Biochemist: At the center of this site, an aspartate on a target helix sits among a nanobody's arginine, phenylalanine and isoleucine. The target is a baseplate wedge subunit, or possibly one domain of it: MKEVNLYTGYIDKRDIPRVEDIVSDMINLYSEPPVLAEKIRDALYHAFFRVYIVDVIKHDRSVTNEDYDYEIRVEEASPTHVNFNTYGKFY

The starting nanobody, which is our binder, is: EVQLVESGGGLVQPGGSLRLSCTTSTSLSSLSIVGWYRQAPGKQRELVASIFSFGYILYADSMKGRFTISRDNARNTVFLEMNNLTTEDTAVYYCNANRRVGRYSADKYWGQGTQVTVSS

Modelled complex:
């Protein structure tokens, strides 16, 4: 059983369970953060037709004192969310 | 318990085509992921293609354009259409399914495998 801390930003509360299901599906197929982040982004785009920012941190809890195996952030990318400007900008 | 039954394997010439079927003992909508893996002699089992309950499809990069995964929910069946086969596609092909059983956990089920042999 994996311990996951999922942070969501700018996502409708009614969509959160479906976002969680998609994240869960991808964690059960991929383990490495860059691949996992890419697959989560792609799956969410398919499901919602919206662009998401996804960050994944993986912890080895056998050698660290972390509470989670993964920490994952999923934020909807939208021009209406003011601080969205890491790569291509939506203004 | 979910049972998976593969069919459609066999001997085919290079350049030929095969269609594999995987019939599940439960509704496809109760399975979060159904897909195909393959294992060639001396190699690790590798993902070929997956289809998710919400319709998302993944292919391994090497299979894109030659293989097509699809499903028939009424028949609880997932298909793999394989075209332009080469001897490197020779392997046992396994159906695999995931069912969510908790937060971030799934039960995994495997079929018995069906042999695909590409030889002249």
């Amino acid at each position: 059983m994996k311990e996951v801390n999922l942070y969501t930003g700018y996502i409708d509360k009614r969509d959160i369970p479906r976002v969680e299901d998609i994240v869960s599906d991808m964690i059960n197929l991929y383990s490495e953060p860059p691949v996992l982040a890419e697959k989560i982004r792609d799956a969410l785009y398919h499901a919602f037709f919206r662009v998401y920012i996804v960050d994944v941190i993986k912890h080895d809890r056998s050698v660290t004192n972390e509470d989670y195996d993964y920490e994952i952030r999923v934020e909807e990318a939208s021009p209406t969310h003011v601080n969205f400007n890491t790569y291509g900008k939506f203004y | 318990e979910v049972q998976l039954v593969e069919s459609g394997g066999g001997l085919v010439q290079p350049g030929g085509s095969l269609r594999l079927s995987c019939t599940t003992s439960t509704s496809l909508s109760s399975l979060s992921i159904v897909g195909w893996y393959r294992q060639a002699p001396g190699k690790q089992r590798e993902l070929v293609a997956s289809i998710f309950s919400f319709g998302y499809i993944l292919y391994a990069d090497s299979m894109k354009g030659r293989f097509t995964i699809s499903r028939d929910n009424a028949r609880n069946t997932v298909f793999l259409e394989m075209n332009n086969l080469t001897t490197e596609d020779t392997a046992v092909y396994y159906c695999n399914a995931n069912r969510r059983v908790g937060r971030y956990s799934a039960d995994k089920y495997w079929g018995q495998g069906t042999q695909v042999t590409v030889s002249s």

Structural biologist: That aspartate is D25, numbering sequentially along each chain rather than by an antibody scheme. Every structure and effect here comes from a computed model of the interface, not from measurement.

Biochemist: Should the first candidate, S105D in the binder's CDR3, bind worse than the starting design?

Structural biologist: No, it is predicted to bind about the same. Serine only grazes target M1, S24 and N28. Aspartate rests against M1, hydrogen-bonds to the K2 backbone and forms a salt bridge with K2. The extra contacts bring no clear gain, so the starting design stays.

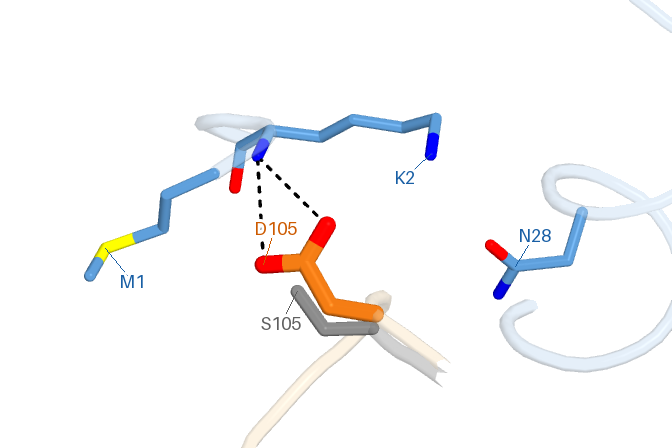
S105D beside target M1, K2 and N28, with the old side chain gray, the new one orange and target residues blue. Dashes in these pictures mark polar contacts in a single prediction; only those that persist from model to model count as bonds in the text.

Biochemist: Should I worry that L58D, in CDR2, might wreck binding?

Structural biologist: No, it should enhance predicted binding. Leucine lies against target Y30 and K39. Aspartate keeps the K39 contact and adds a salt bridge to it and a hydrogen bond to Y30, probably suiting these polar side-chain tips better. Binder F54 also gains a backbone hydrogen bond to target H46. This becomes the best design so far.

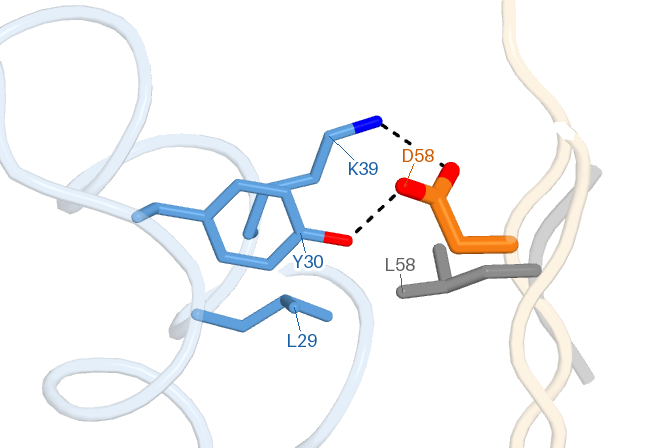
L58D with target L29, Y30 and K39.

Biochemist: Consider S53R in CDR2 with N98Q and S105D in CDR3. Do they raise, lower or preserve binding?

Structural biologist: They raise it in the model. R53 newly brushes target D25, the longer Q98 reaches the N28 backbone with a hydrogen bond, and D105 again pairs with K2. Binder R100 and R103 gain hydrogen bonds while Y104 and K108 lose theirs. No mutation can take sole credit, and all three enter the best design so far.

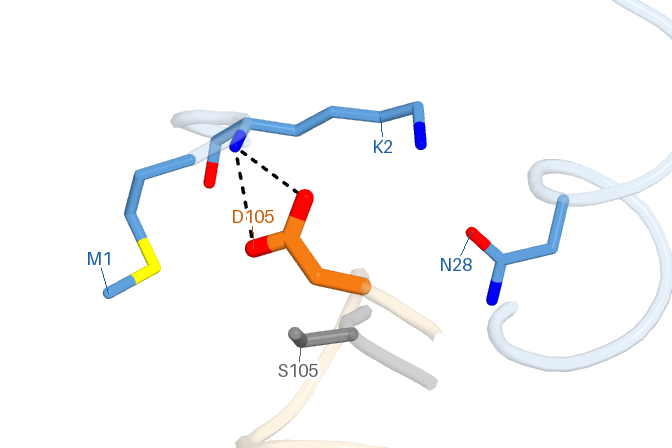
S105D with target M1, K2 and N28.

Biochemist: Should R100Y, in CDR3, bind worse than the best design so far?

Structural biologist: Yes, far worse by prediction. Arginine forms salt bridges with target D21 and D25 and hydrogen-bonds to the D21 backbone. Tyrosine gives these up, holding only S24 through packing and a hydrogen bond. A neutral ring seems a poor partner for this acidic patch.

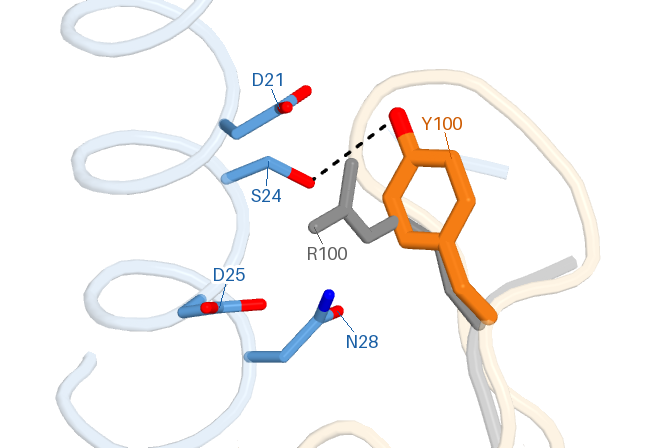
R100Y with target D21, S24, D25 and N28.

Biochemist: Is there reason to fear R53S and Q98H, together with V101S in CDR3?

Structural biologist: No, they seem to leave modelled binding alone. Position 53 loses its faint contact with target D25, H98 touches N28 without glutamine's hydrogen bond, and neither version of 101 engages the target steadily. Binder Y104 and K108 regain hydrogen bonds as R100 and R103 give some up, perhaps an even trade. We keep the best design so far.

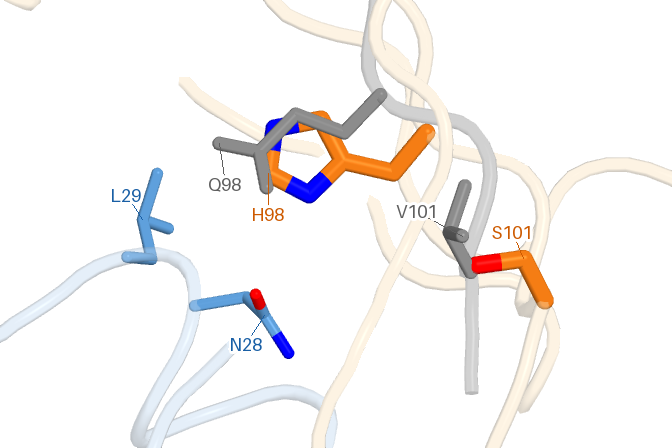
Q98H and V101S with target N28 and L29.

Biochemist: Take F54Y in CDR2 with R100Y and Y104L in CDR3. Which way does binding go?

Structural biologist: Sharply down in the prediction, with no reliable placement of the binder. Beforehand, F54 sits against target I22, A43 and H46, while Y104 covers V4, S24 and I27. R100Y is already costly alone, so we cannot tell what the others contribute.

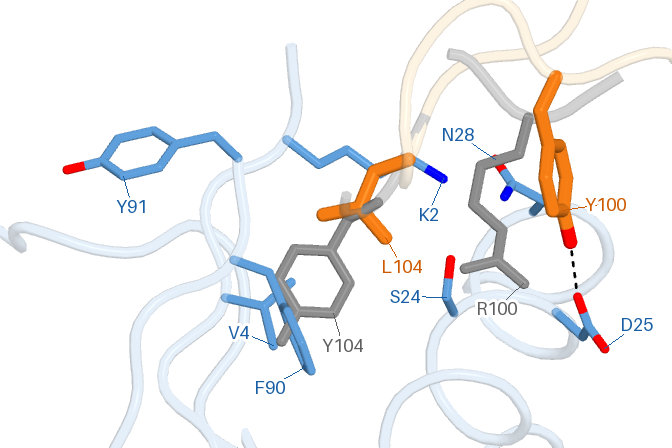
Y104L and R100Y with target K2, V4, S24, D25 and N28.

Biochemist: Would F52Y, in CDR2, fall behind the best design so far?

Structural biologist: Yes, it is expected to bind far worse. Phenylalanine nestles against target D25, M26 and L29, and with tyrosine the model finds no convincing arrangement. There may be neither room nor a partner for the added hydroxyl.

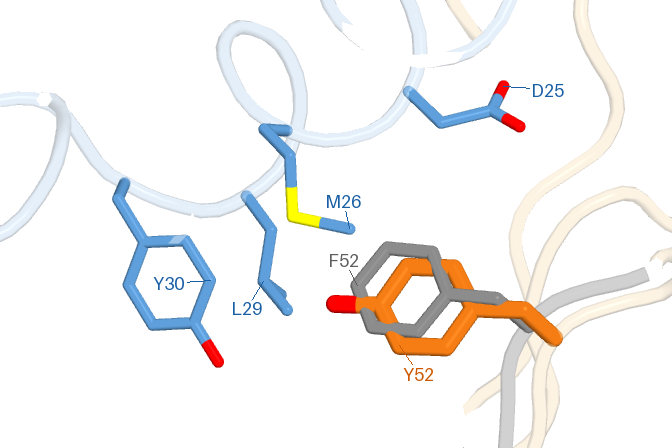
F52Y with target D25, M26, L29 and Y30.

Biochemist: Might F52P damage binding?

Structural biologist: Yes, predicted binding worsens greatly. Proline holds none of phenylalanine's contacts. Binder F54 trades target A43 and H46 for D21 and D25, and binder Y56 loses M26. Removing the ring, or constraining the backbone, apparently unsettles CDR2.

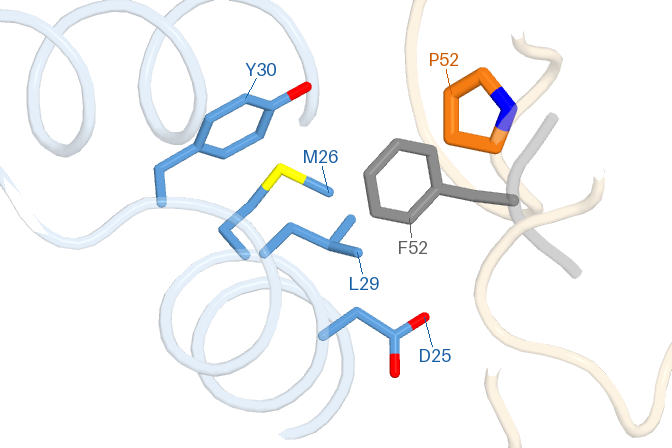
F52P with target D25, M26, L29 and Y30.

Biochemist: Consider F54Y and Y56F in CDR2, plus Y104F. Is binding raised, lowered or preserved?

Structural biologist: Lowered a great deal, the model says. Y54 leaves target I22, A43 and H46 to hydrogen-bond with D21. F56 keeps tyrosine's contacts with M26, D42, A43 and H46, and F104 keeps its own while adding L6 and a backbone hydrogen bond to N28. That makes the displaced ring at 54 the likeliest cause, though it isn't tested alone.

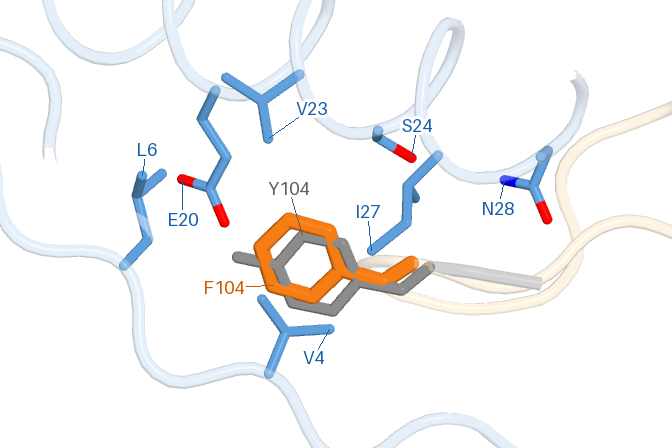
Y104F with target V4, L6, V23, S24, I27 and N28.

Biochemist: Should D58A bind worse than the best design so far?

Structural biologist: Yes, the prediction is worse. Alanine loses the hydrogen bond to target Y30 and the salt bridge with K39, and hardly reaches either. Since aspartate also beats leucine, its polar interactions probably explain the preference.

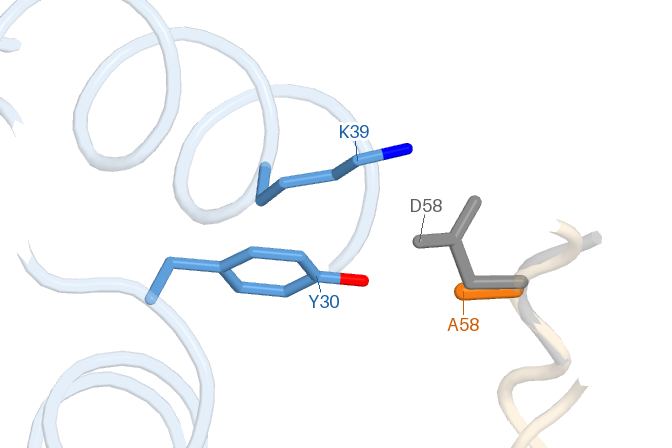
D58A with target Y30 and K39.

Biochemist: Should D105N worry me?

Structural biologist: No, computed binding is about the same. Asparagine still contacts target M1 and K2 and hydrogen-bonds to the K2 backbone, losing only the salt bridge. The charge here looks dispensable, but the best design so far retains D105.

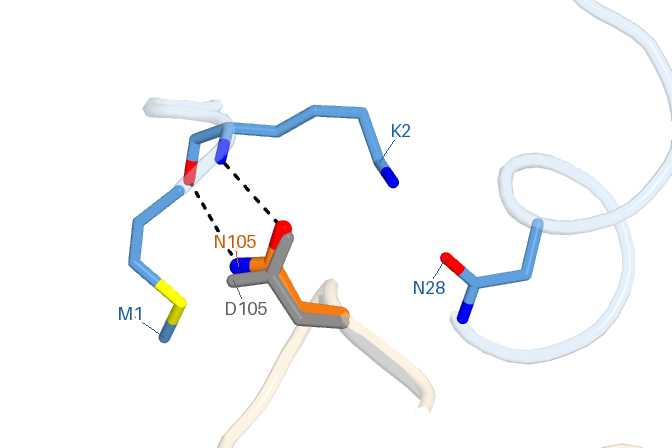
D105N with target M1, K2 and N28.

Biochemist: What do R53G and Q98H do to binding alongside A106V in CDR3?

Structural biologist: They are predicted to lower it. G53 has no lasting contact, H98 drops the hydrogen bond to target N28, and V106 touches N28 as alanine does. Binder R100 also loses its salt bridge and hydrogen bond with target D21. That may be the cost, although I can't assign it to one mutation.

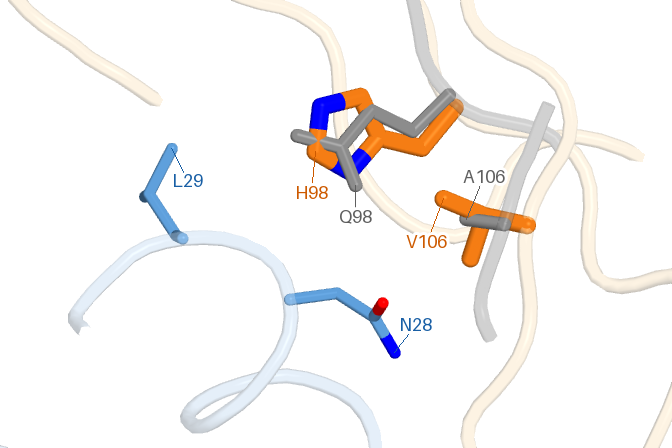
Q98H and A106V with target N28 and L29.

Biochemist: Would a candidate with Y56S, Q98N and D105E bind worse?

Structural biologist: Yes, far worse in the model, which cannot place it with confidence. Earlier designs tolerate N98, and D105E keeps the charge facing target K2. I suspect Y56S, which removes the ring covering M26, D42, A43 and H46, but nothing isolates it.

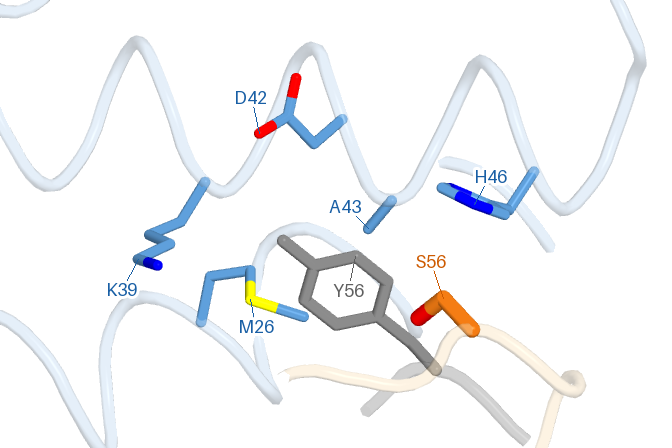
Y56S with target M26, K39, D42, A43 and H46.

Biochemist: Should I be concerned about S50L and R53K in CDR2, with Y104M?

Structural biologist: Yes, binding is predicted to fall steeply. L50 makes fuller contact with target L29 than serine does, while K53 loses the light touch on D25. M104 keeps V4 and S24 but loses I27, and its backbone hydrogen bond moves from K2 to S24. Binder Q98 lets go of N28 too. Either losing the ring at 104 or crowding at 50 could be responsible.

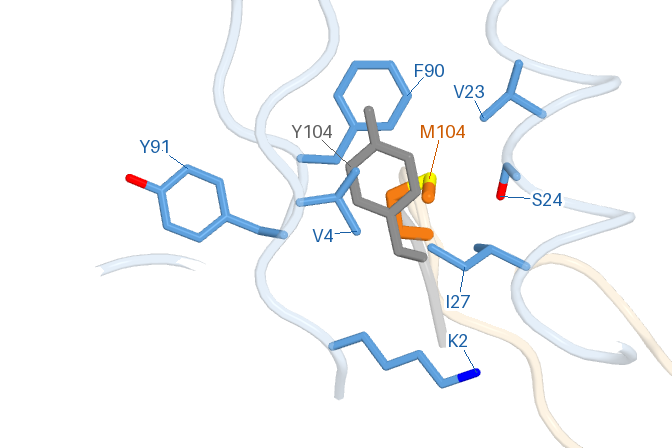
Y104M with target K2, V4, V23, S24 and I27.

Biochemist: Consider I33R in CDR1 with F54W and I57L in CDR2. Do they raise, lower or preserve binding?

Structural biologist: They raise predicted binding. R33 lies against target L29 as isoleucine does, and position 57 stays out of steady contact. W54 keeps I22 and A43, exchanges H46 for A47 and hydrogen-bonds to D25. Binder framework residue L47 gains target L29 and Y30, though a few contacts elsewhere lapse. Tryptophan plausibly helps by offering a ring NH without leaving the nonpolar patch, but the credit is shared. All three join the best design so far.

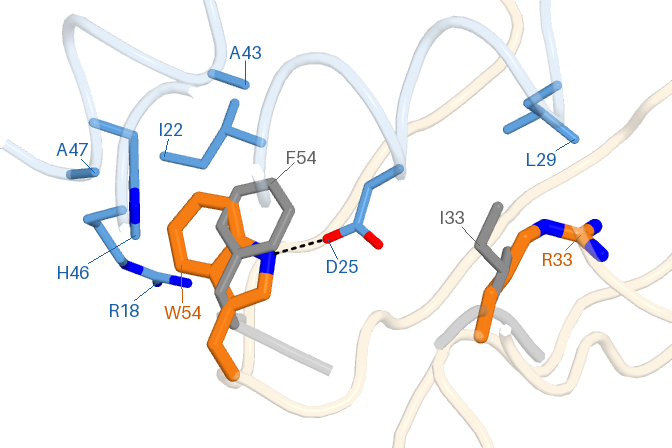
F54W and I33R with target I22, D25, L29, A43, H46 and A47.

Biochemist: Should R33Y and Y56R, with R103Y in CDR3, bind worse than that?

Structural biologist: Yes, predicted binding is far worse, and no trustworthy complex emerges. Beforehand, R33 touches target L29, Y56 covers M26, A43 and H46, and the R103 backbone hydrogen-bonds to S24. Losing the ring at 56 is again a suspect, but the other mutations may contribute.

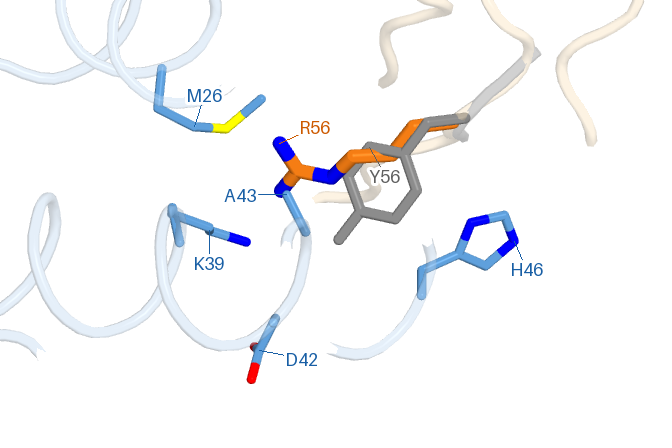
Y56R, with the variant laid onto the earlier design's pose, beside target M26, K39, D42, A43 and H46.

Biochemist: Need I worry about D105Y?

Structural biologist: Yes, binding is predicted to worsen. Tyrosine keeps target M1 but loses every interaction with K2, and binder Y104 loses its backbone hydrogen bond to K2 as well. Serine, aspartate and asparagine all serve here, so bulk is a likelier problem than lost charge.

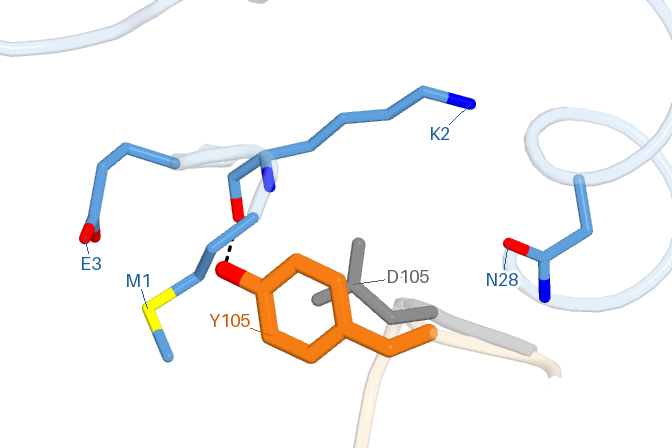
D105Y with target M1, K2, E3 and N28.

Biochemist: Which design comes out best overall?

Structural biologist: The one carrying I33R, S53R, F54W, I57L, L58D, N98Q and S105D. It is predicted to bind far better than the start, with a confidently modelled interface: EVQLVESGGGLVQPGGSLRLSCTTSTSLSSLSRVGWYRQAPGKQRELVASIFRWGYLDYADSMKGRFTISRDNARNTVFLEMNNLTTEDTAVYYCNAQRRVGRYDADKYWGQGTQVTVSS

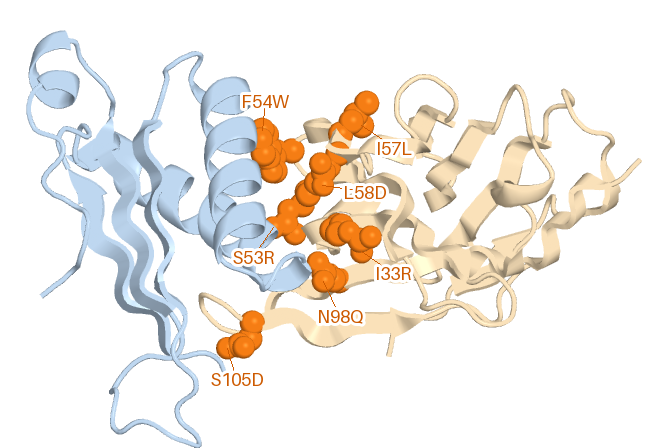
The final complex, with the target pale blue, the binder pale orange and side chains that differ from the start as orange spheres.

Biochemist: So what does this target want from a binder?

Structural biologist: The predictions favor an aromatic CDR2 against the target's helices, with charged partners alongside. Single mutations give the clearest support for binder F52 against target D25 and M26, R100 against acidic D21 and D25, and D58 against Y30 and K39. At 105, a small polar side chain is enough.

Combined mutations suggest, less firmly, tryptophan or phenylalanine at 54 against target I22 and A43, a ring at 56 over M26 and H46, and another at 104 over V4 and I27. Binder positions 53, 98 and 101 allow some variation.

The models argue against tyrosine or proline at 52, tyrosine at 100 or 105, nonpolar replacements for D58 and, tentatively, tyrosine at 54 or loss of the rings at 56 and 104.